# An antibody Fv against a bacterial Myb-like domain

The binder covers a mostly helical surface of a Myb-like domain-containing protein from Alphaproteobacteria, where hydrophobic side chains and a short loop lie among charged residues. All structures and binding effects described here are computed, and none is measured.

Target sequence: MRSRYGKWSEEELKQLAAIVAAGYTPFRAAAKFKRSIESCRSQARKMGVPFENLQTKRRNILAKCAAAEKALAR

Starting Fv: VH: QVQLKQSGPGLVQPGGSLSITCTVSGFYLFVVEVHWVRQSPGKGLEWLGVIKSDGNTAYNTPFTSRLSINKDNSKSQVFFKMNSLQSNDTAIYYCARLGYGIYPALEYWGQGTLVTVSA VL: DIQMTQSPVILSVSPGERVSFSCRASQSISDKLHWYQQRTNGSPRLLIKYASILESGIPSRFSGSGSGTDFTLSINSVESEDIADYYCQQDYSSPWTFGAGTKLELK

Folding the sequences together gives this model.
């Protein structure tokens, strides 16, 4: 119960990893775990599954949109 | 920094067994999966199998009877074992980490382990 | 199994030229196509994932396009460090499969 500013339990770490994999924001993770946004970011980084930053998300979306537009123009 | 380091090269007699240890750092094995791929002159790059974050495995069909992948999450080690090697099993064997997020791909690769099967 | 066919076997170009690598899947693989570079004595290095997404740390001269069965990797201005073998790989269905590769060499 006291995990909000203590050690992360293995179950919490699995849930954090799942949140990152689903593409959710660190704000969503902070709300779920009752921990700071930076605590969630830092822990995800430590586990090797860092949250994707907004600039990278936008770049990836634009890359997929450009590819779709090129395919349609054929 | 994500790294996958593989145990060194092996010389195996026909019919023998191969064991490779992939030691990882910069990530936890209980949250991501590790794949194995080999590269040979005859068949090029060939996917062998995976150990998933939960410990479940899947193997490419030709290898199901002679391949075993295991891990120890606390030691950050993945263990690759293949039995009944023949000369066409001579290859460089790689471990590789699957990425996370909505666009996963094999992002990080070990340095490779050359395995030679000689008569 | 899904076969991945790469062409040509060898590309010879001059520095600064644009080059394109072709990869064709034996059936639709949607956008589940990834490109790797392998330098002599090196491990595969992920360049492009999901047909068009540039992997972090990869120079912007690399780009990818295509979906379904026909995919292209492009280098818009080849550099000497790009001398390598290039492979496509699908993960649409098990078993995951790779193309036979295209060798890039400089004239």

H: marks the binder's heavy chain and L: its light chain; target residues have no prefix. Numbering is sequential along each chain rather than by an antibody scheme. Each variant is built on and compared with the incumbent, the best design so far.

## The heavy-chain loops on the target's helices

Problem: H:Tyr100 sits in CDR-H3. What does H:Y100K do?

Solution: It gives a far poorer predicted binder. The tyrosine packs against Val20, Val49 and Pro50 and hydrogen-bonds to the Pro50 backbone, whereas the lysine variant has no reliable pose. A charge is probably unwelcome on this nonpolar patch.

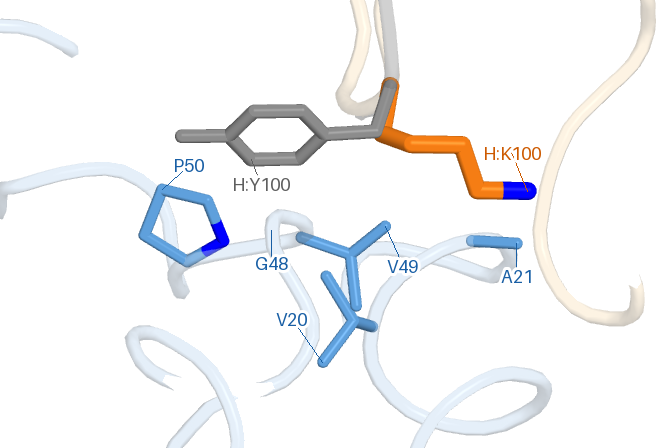
H:Y100K near Val20, Val49 and Pro50, with the old side chain gray, the new one orange and target residues blue. Each close-up shows one of several predicted models, with close polar atoms joined by dashes; the text goes by what most predictions agree on, which may be fewer bonds.

Problem: How does H:Y28M, in CDR-H1, compare?

Solution: It scores about level with the incumbent and is not adopted. Methionine keeps the tyrosine's packing and backbone-to-backbone hydrogen bond with Met47. It gives up Leu13, and H:Phe30 loses Glu10, apparently at little cost.

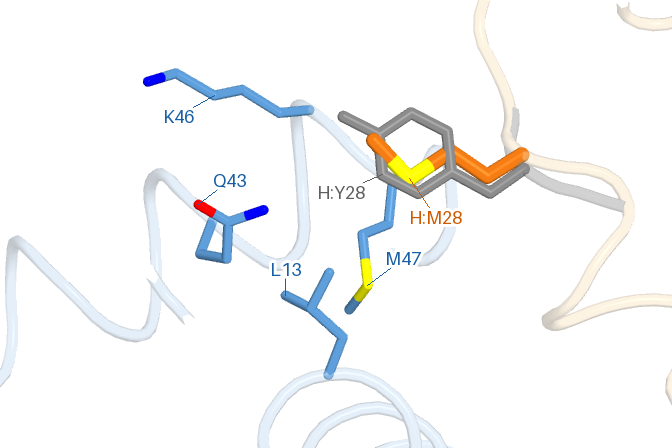
H:Y28M beside Leu13, Lys46 and Met47.

Problem: What follows from adding a hydroxyl next door, with H:F27Y?

Solution: The variant underperforms in silico. H:Phe27 only grazes Met47 and Gly48, yet with tyrosine the complex cannot be modelled with confidence. Such light contacts do not explain the loss.

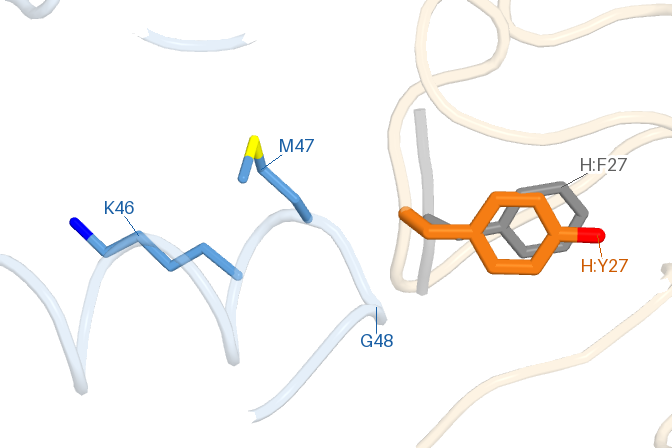
H:F27Y near Lys46, Met47 and Gly48.

Problem: How does a longer side chain fare in CDR-H1, with H:V31M?

Solution: It is predicted to destabilize the complex severely. H:Val31 rests on Ala17, and no dependable pose emerges with methionine. A residue facing an alanine lies close to the helix, so there may be no room for extra length.

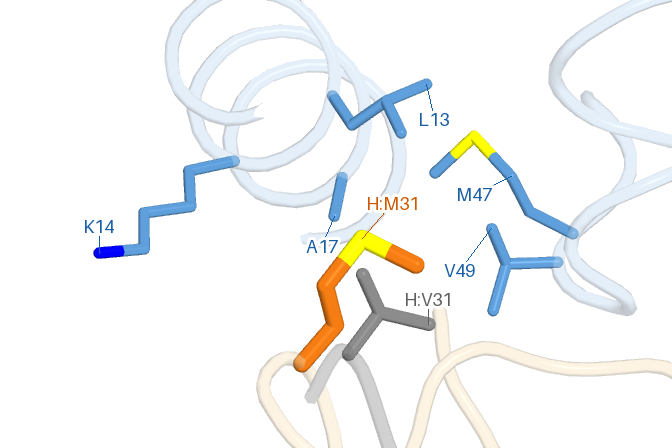
H:V31M among Leu13, Ala17 and Met47.

Problem: Back in CDR-H3, what is the effect of H:Y100V?

Solution: The variant scores far above the incumbent and replaces it. Valine keeps Val20 and Val49 and adds Ala21, while losing the packing and hydrogen bond with Pro50. A compact hydrophobic group seems to fit well enough to outweigh that loss.

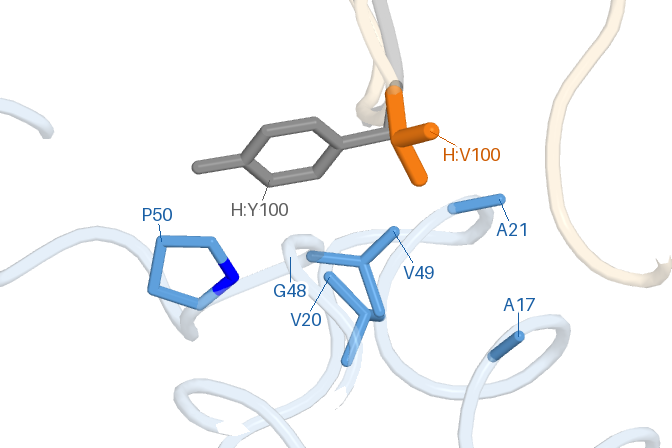
H:Y100V with Val20, Ala21, Val49 and Pro50.

Problem: Does removing a hydroxyl, with H:Y28F, matter?

Solution: Yes, this is a much poorer predicted binder. The tyrosine's contacts with Leu13 and Met47 give way to an uncertain pose. They do not explain the drop: the hydrogen bond to Met47 uses the backbone, and methionine is tolerated without a hydroxyl.

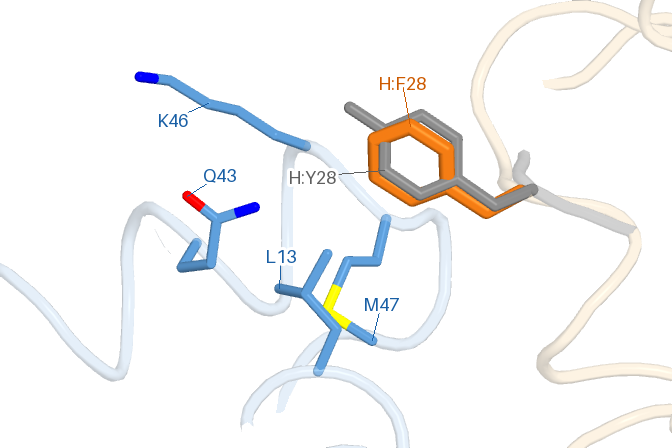
H:Y28F beside Leu13, Lys46 and Met47.

## The light chain at the C-terminal helix

Problem: What happens when L:S52W places a large ring in CDR-L2?

Solution: The variant underperforms badly in silico. Serine only brushes Ala63, Lys64 and Ala67, whereas tryptophan packs against Asn60, Ala63 and Lys64. However, the backbone of L:Tyr50 loses its hydrogen bond to Lys64, that of L:Leu54 loses its bond to Arg59, and L:Ile53 no longer packs on Lys64. The ring probably pushes its neighbours away from the helix.

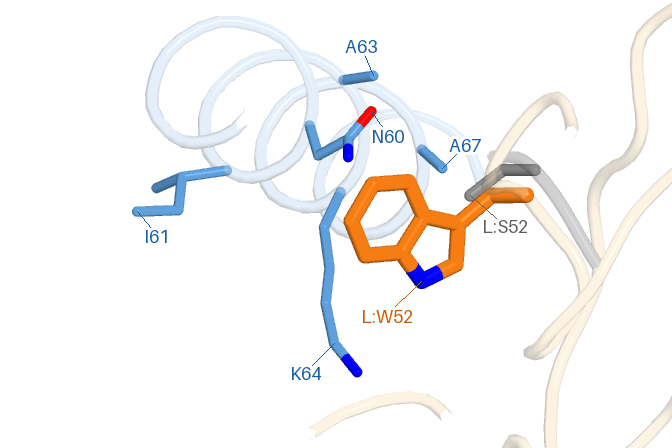
L:S52W against Asn60, Ala63, Lys64 and Ala67.

## CDR-H1 between Leu13 and Gly48

Problem: How does a positive charge fare, with H:Y28R?

Solution: It scores far below the incumbent. Tyrosine lies against Leu13 and Met47, while arginine yields no trustworthy pose. A cation plausibly suits neither these nonpolar partners nor the nearby Lys46.

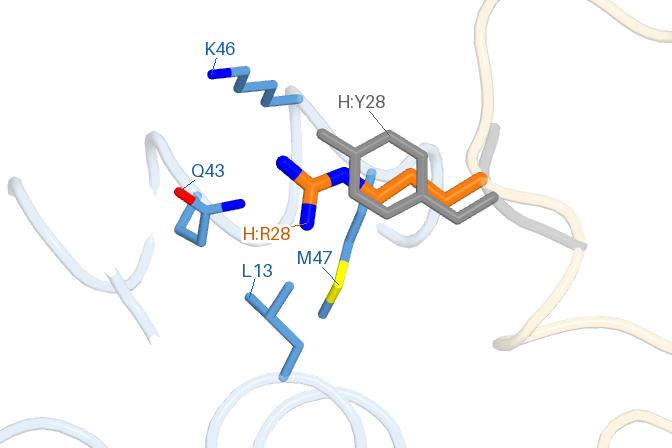
H:Y28R laid onto the incumbent's pose, near Leu13, Lys46 and Met47.

Problem: What does exchanging a ring for a branched chain do in H:F27I?

Solution: It gives a poorer predicted binder. In this incumbent H:Phe27 packs on Gly48, but isoleucine merely skims Met47 and Gly48. H:Gly26 gains a backbone-to-backbone hydrogen bond with Gly48, which does not seem to compensate. A flat ring may cover the glycine better.

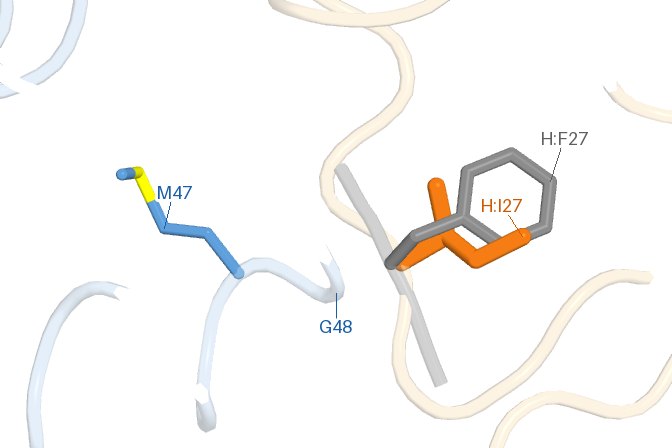
H:F27I next to Met47 and Gly48.

Problem: What about a small polar residue, with H:Y28S?

Solution: The substitution is predicted to destabilize the complex strongly, and no firm pose is found. Serine is probably too short and polar to replace the tyrosine's packing on Leu13 and Met47.

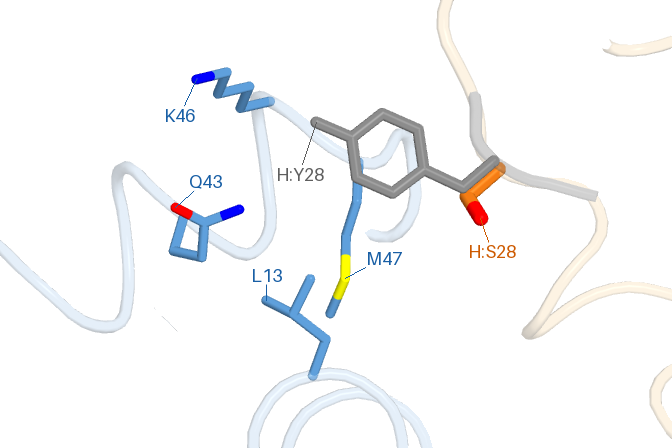
H:Y28S laid onto the incumbent's pose, near Leu13, Lys46 and Met47.

Problem: H:Val31 now touches both Ala17 and Met47. How does H:V31W compare?

Solution: It scores well below the incumbent, by a wide margin. Like methionine, tryptophan leaves the binder without a credible placement, which supports the inference that space here is tight.

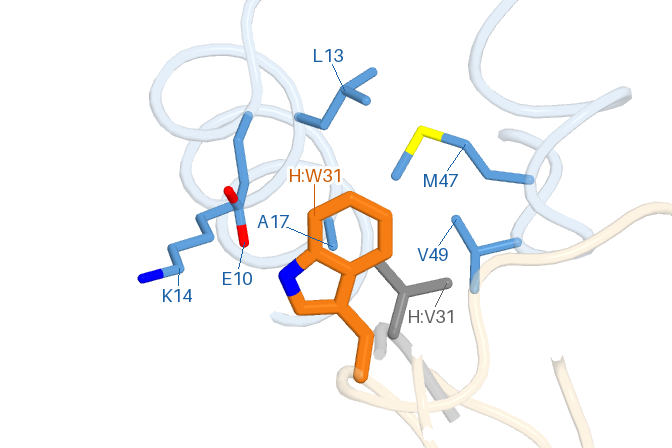
H:V31W among Leu13, Lys14, Ala17 and Met47.

Problem: What is the result of H:F30L, one residue earlier?

Solution: The variant outperforms the incumbent in silico and is carried forward. Leucine packs on Glu10, Leu13 and Lys14, just as phenylalanine does, and H:Tyr28 gains contact with Lys46. The smaller hydrophobic side chain may let the loop settle more closely.

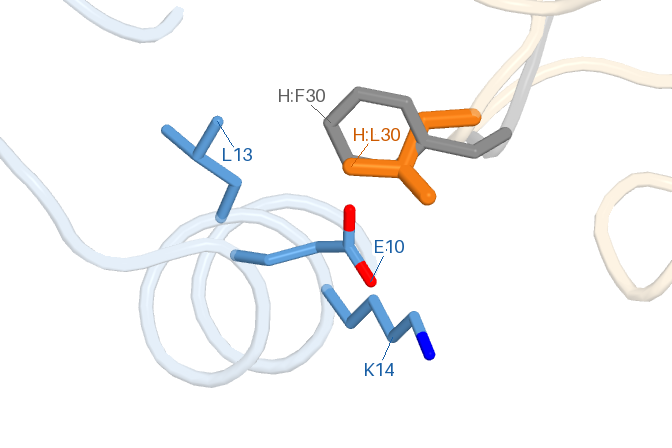
H:F30L against Glu10, Leu13 and Lys14.

## CDR-H3 and the flanks of CDR-H1

Problem: How does an aromatic ring without a hydroxyl fare, with H:V100F?

Solution: It is a poorer predicted binder. Valine now packs on Ala21 and Val49; phenylalanine keeps both and also reaches Ala17 and Val20. Wider contact brings no benefit, and since tyrosine also trails valine, a ring may be too bulky for the best fit.

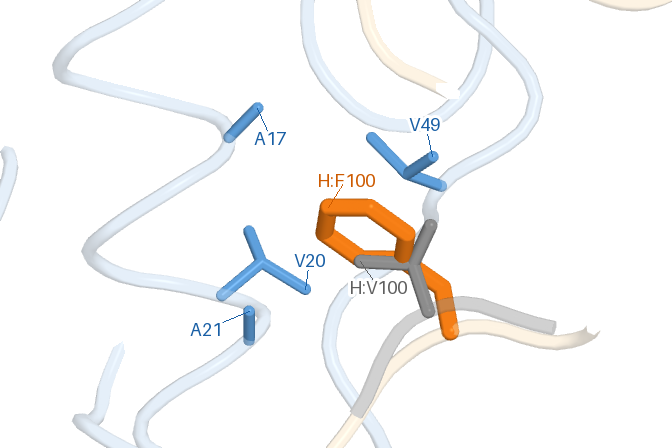
H:V100F among Ala17, Val20, Ala21 and Val49.

Problem: What does removing a negative charge from CDR-H1 do in H:E33N?

Solution: It is predicted to stabilize the complex, and the variant becomes the incumbent. Neither glutamate nor asparagine makes lasting contact with the target, so contacts cannot explain the gain. An indirect effect on loop shape or local charge is possible.

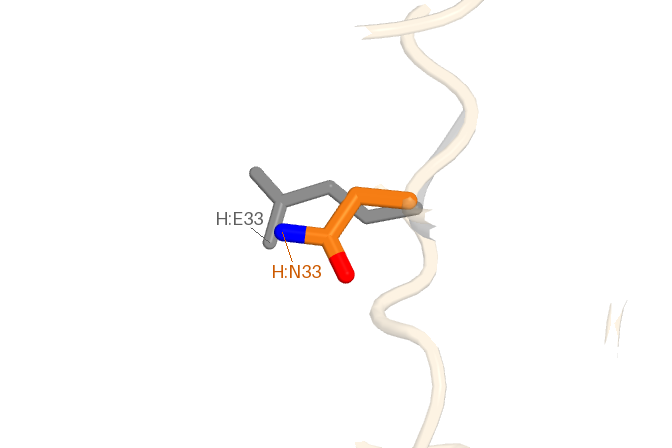
H:E33N, with no target residue close enough to be drawn.

Problem: What follows when H:G101L adds a side chain in CDR-H3?

Solution: The variant scores far below the incumbent. Glycine lightly touches Val20 and Ala21, whereas leucine packs on Glu52. H:Tyr103 gains Asn60, but H:Val100 loses Ala21 and H:Ile102 loses Ala22. The loop appears to shift away from the alanines, perhaps because it needs glycine's small size or flexibility.

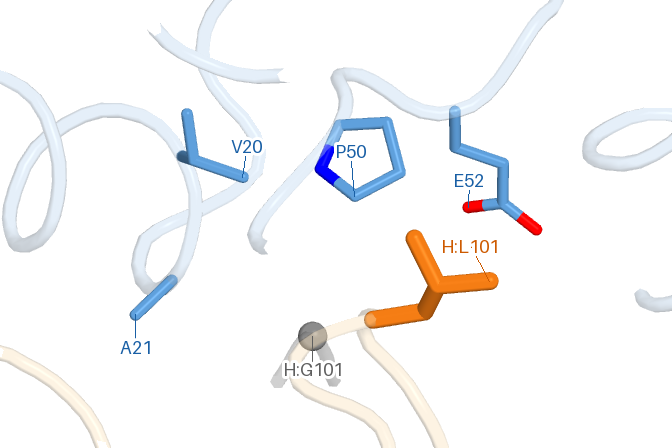
H:G101L with Val20, Ala21, Pro50 and Glu52.

Problem: And when H:F27G takes a side chain away?

Solution: This variant underperforms in silico. The ring's packing on Gly48 becomes only faint contact with Lys46, Met47 and Gly48. H:Val2 picks up Gly48 and H:Val100 picks up Val20, but these apparently cannot replace the ring.

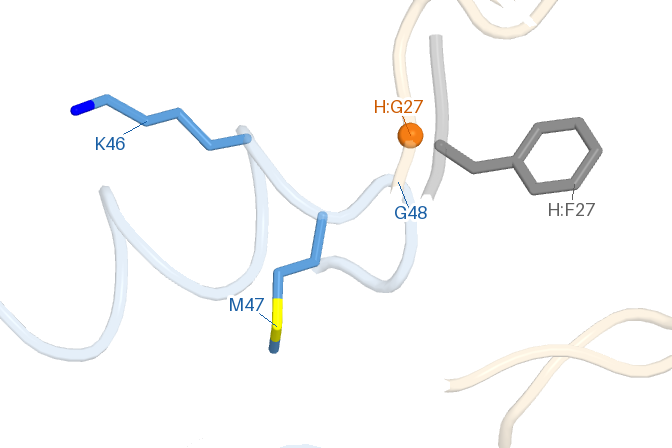
H:F27G near Lys46, Met47 and Gly48.

Problem: How does H:Y28S fare now that H:Leu30 and H:Asn33 are present?

Solution: It is again a far poorer predicted binder. The tyrosine packs on Leu13, Lys46 and Met47 and keeps its backbone bond to Met47, while serine gives no reliable pose. A substantial side chain still seems necessary.

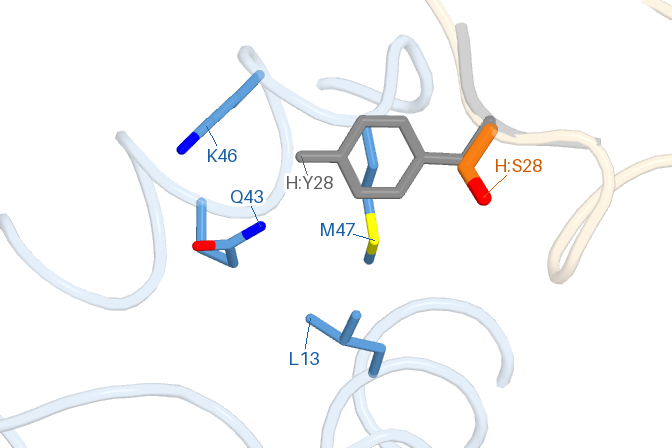
H:Y28S laid onto the incumbent's pose, near Leu13, Lys46 and Met47.

## The whole interface

The best design carries H:Y100V, H:F30L and H:E33N. It is a far better predicted binder than the starting Fv, and its interface is modelled with confidence.

Final sequence: VH: QVQLKQSGPGLVQPGGSLSITCTVSGFYLLVVNVHWVRQSPGKGLEWLGVIKSDGNTAYNTPFTSRLSINKDNSKSQVFFKMNSLQSNDTAIYYCARLGVGIYPALEYWGQGTLVTVSA VL: DIQMTQSPVILSVSPGERVSFSCRASQSISDKLHWYQQRTNGSPRLLIKYASILESGIPSRFSGSGSGTDFTLSINSVESEDIADYYCQQDYSSPWTFGAGTKLELK

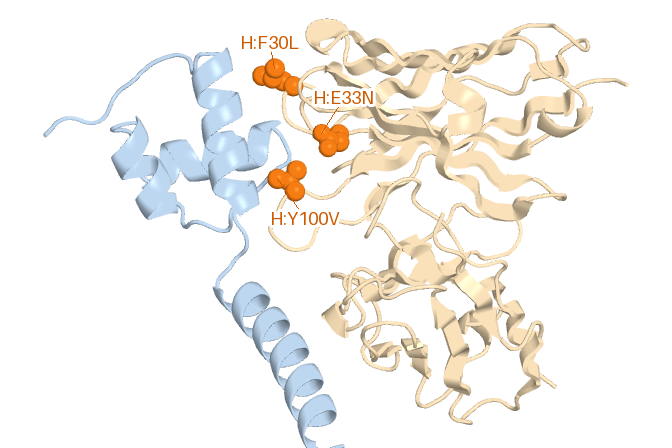
The final complex, with the target pale blue, the binder pale orange and the side chains that differ from the start as orange spheres.

In CDR-H1, the predictions favor phenylalanine at H:27 over Gly48, and tyrosine at H:28 against Leu13, Lys46 and Met47, with its backbone bonded to Met47. Methionine is the only tested alternative at H:28 that holds level. They favor leucine at H:30 along Glu10, Leu13 and Lys14, a compact valine at H:31 against Ala17, Met47 and Val49, and asparagine over glutamate at H:33, away from the contact surface.

In CDR-H3, they favor a small branched hydrophobic residue at H:100, on Ala21 and Val49, followed by glycine, with H:Ile102 on Ala22. H:Arg97 hydrogen-bonds to the Gly48 backbone. The light chain centres on Lys64, through a salt bridge from L:Asp31, a backbone hydrogen bond from L:Tyr50 and packing by L:Ile53, which also meets Asn60. These last five binder residues are never substituted, so their preferences remain untested.

The predictions argue against positive charge at H:28 or H:100, serine or phenylalanine at H:28, rings at H:100, and extra bulk at H:31, H:101 or L:52. Overall they favor closely fitting hydrophobic side chains that leave the neighbouring contacts in place.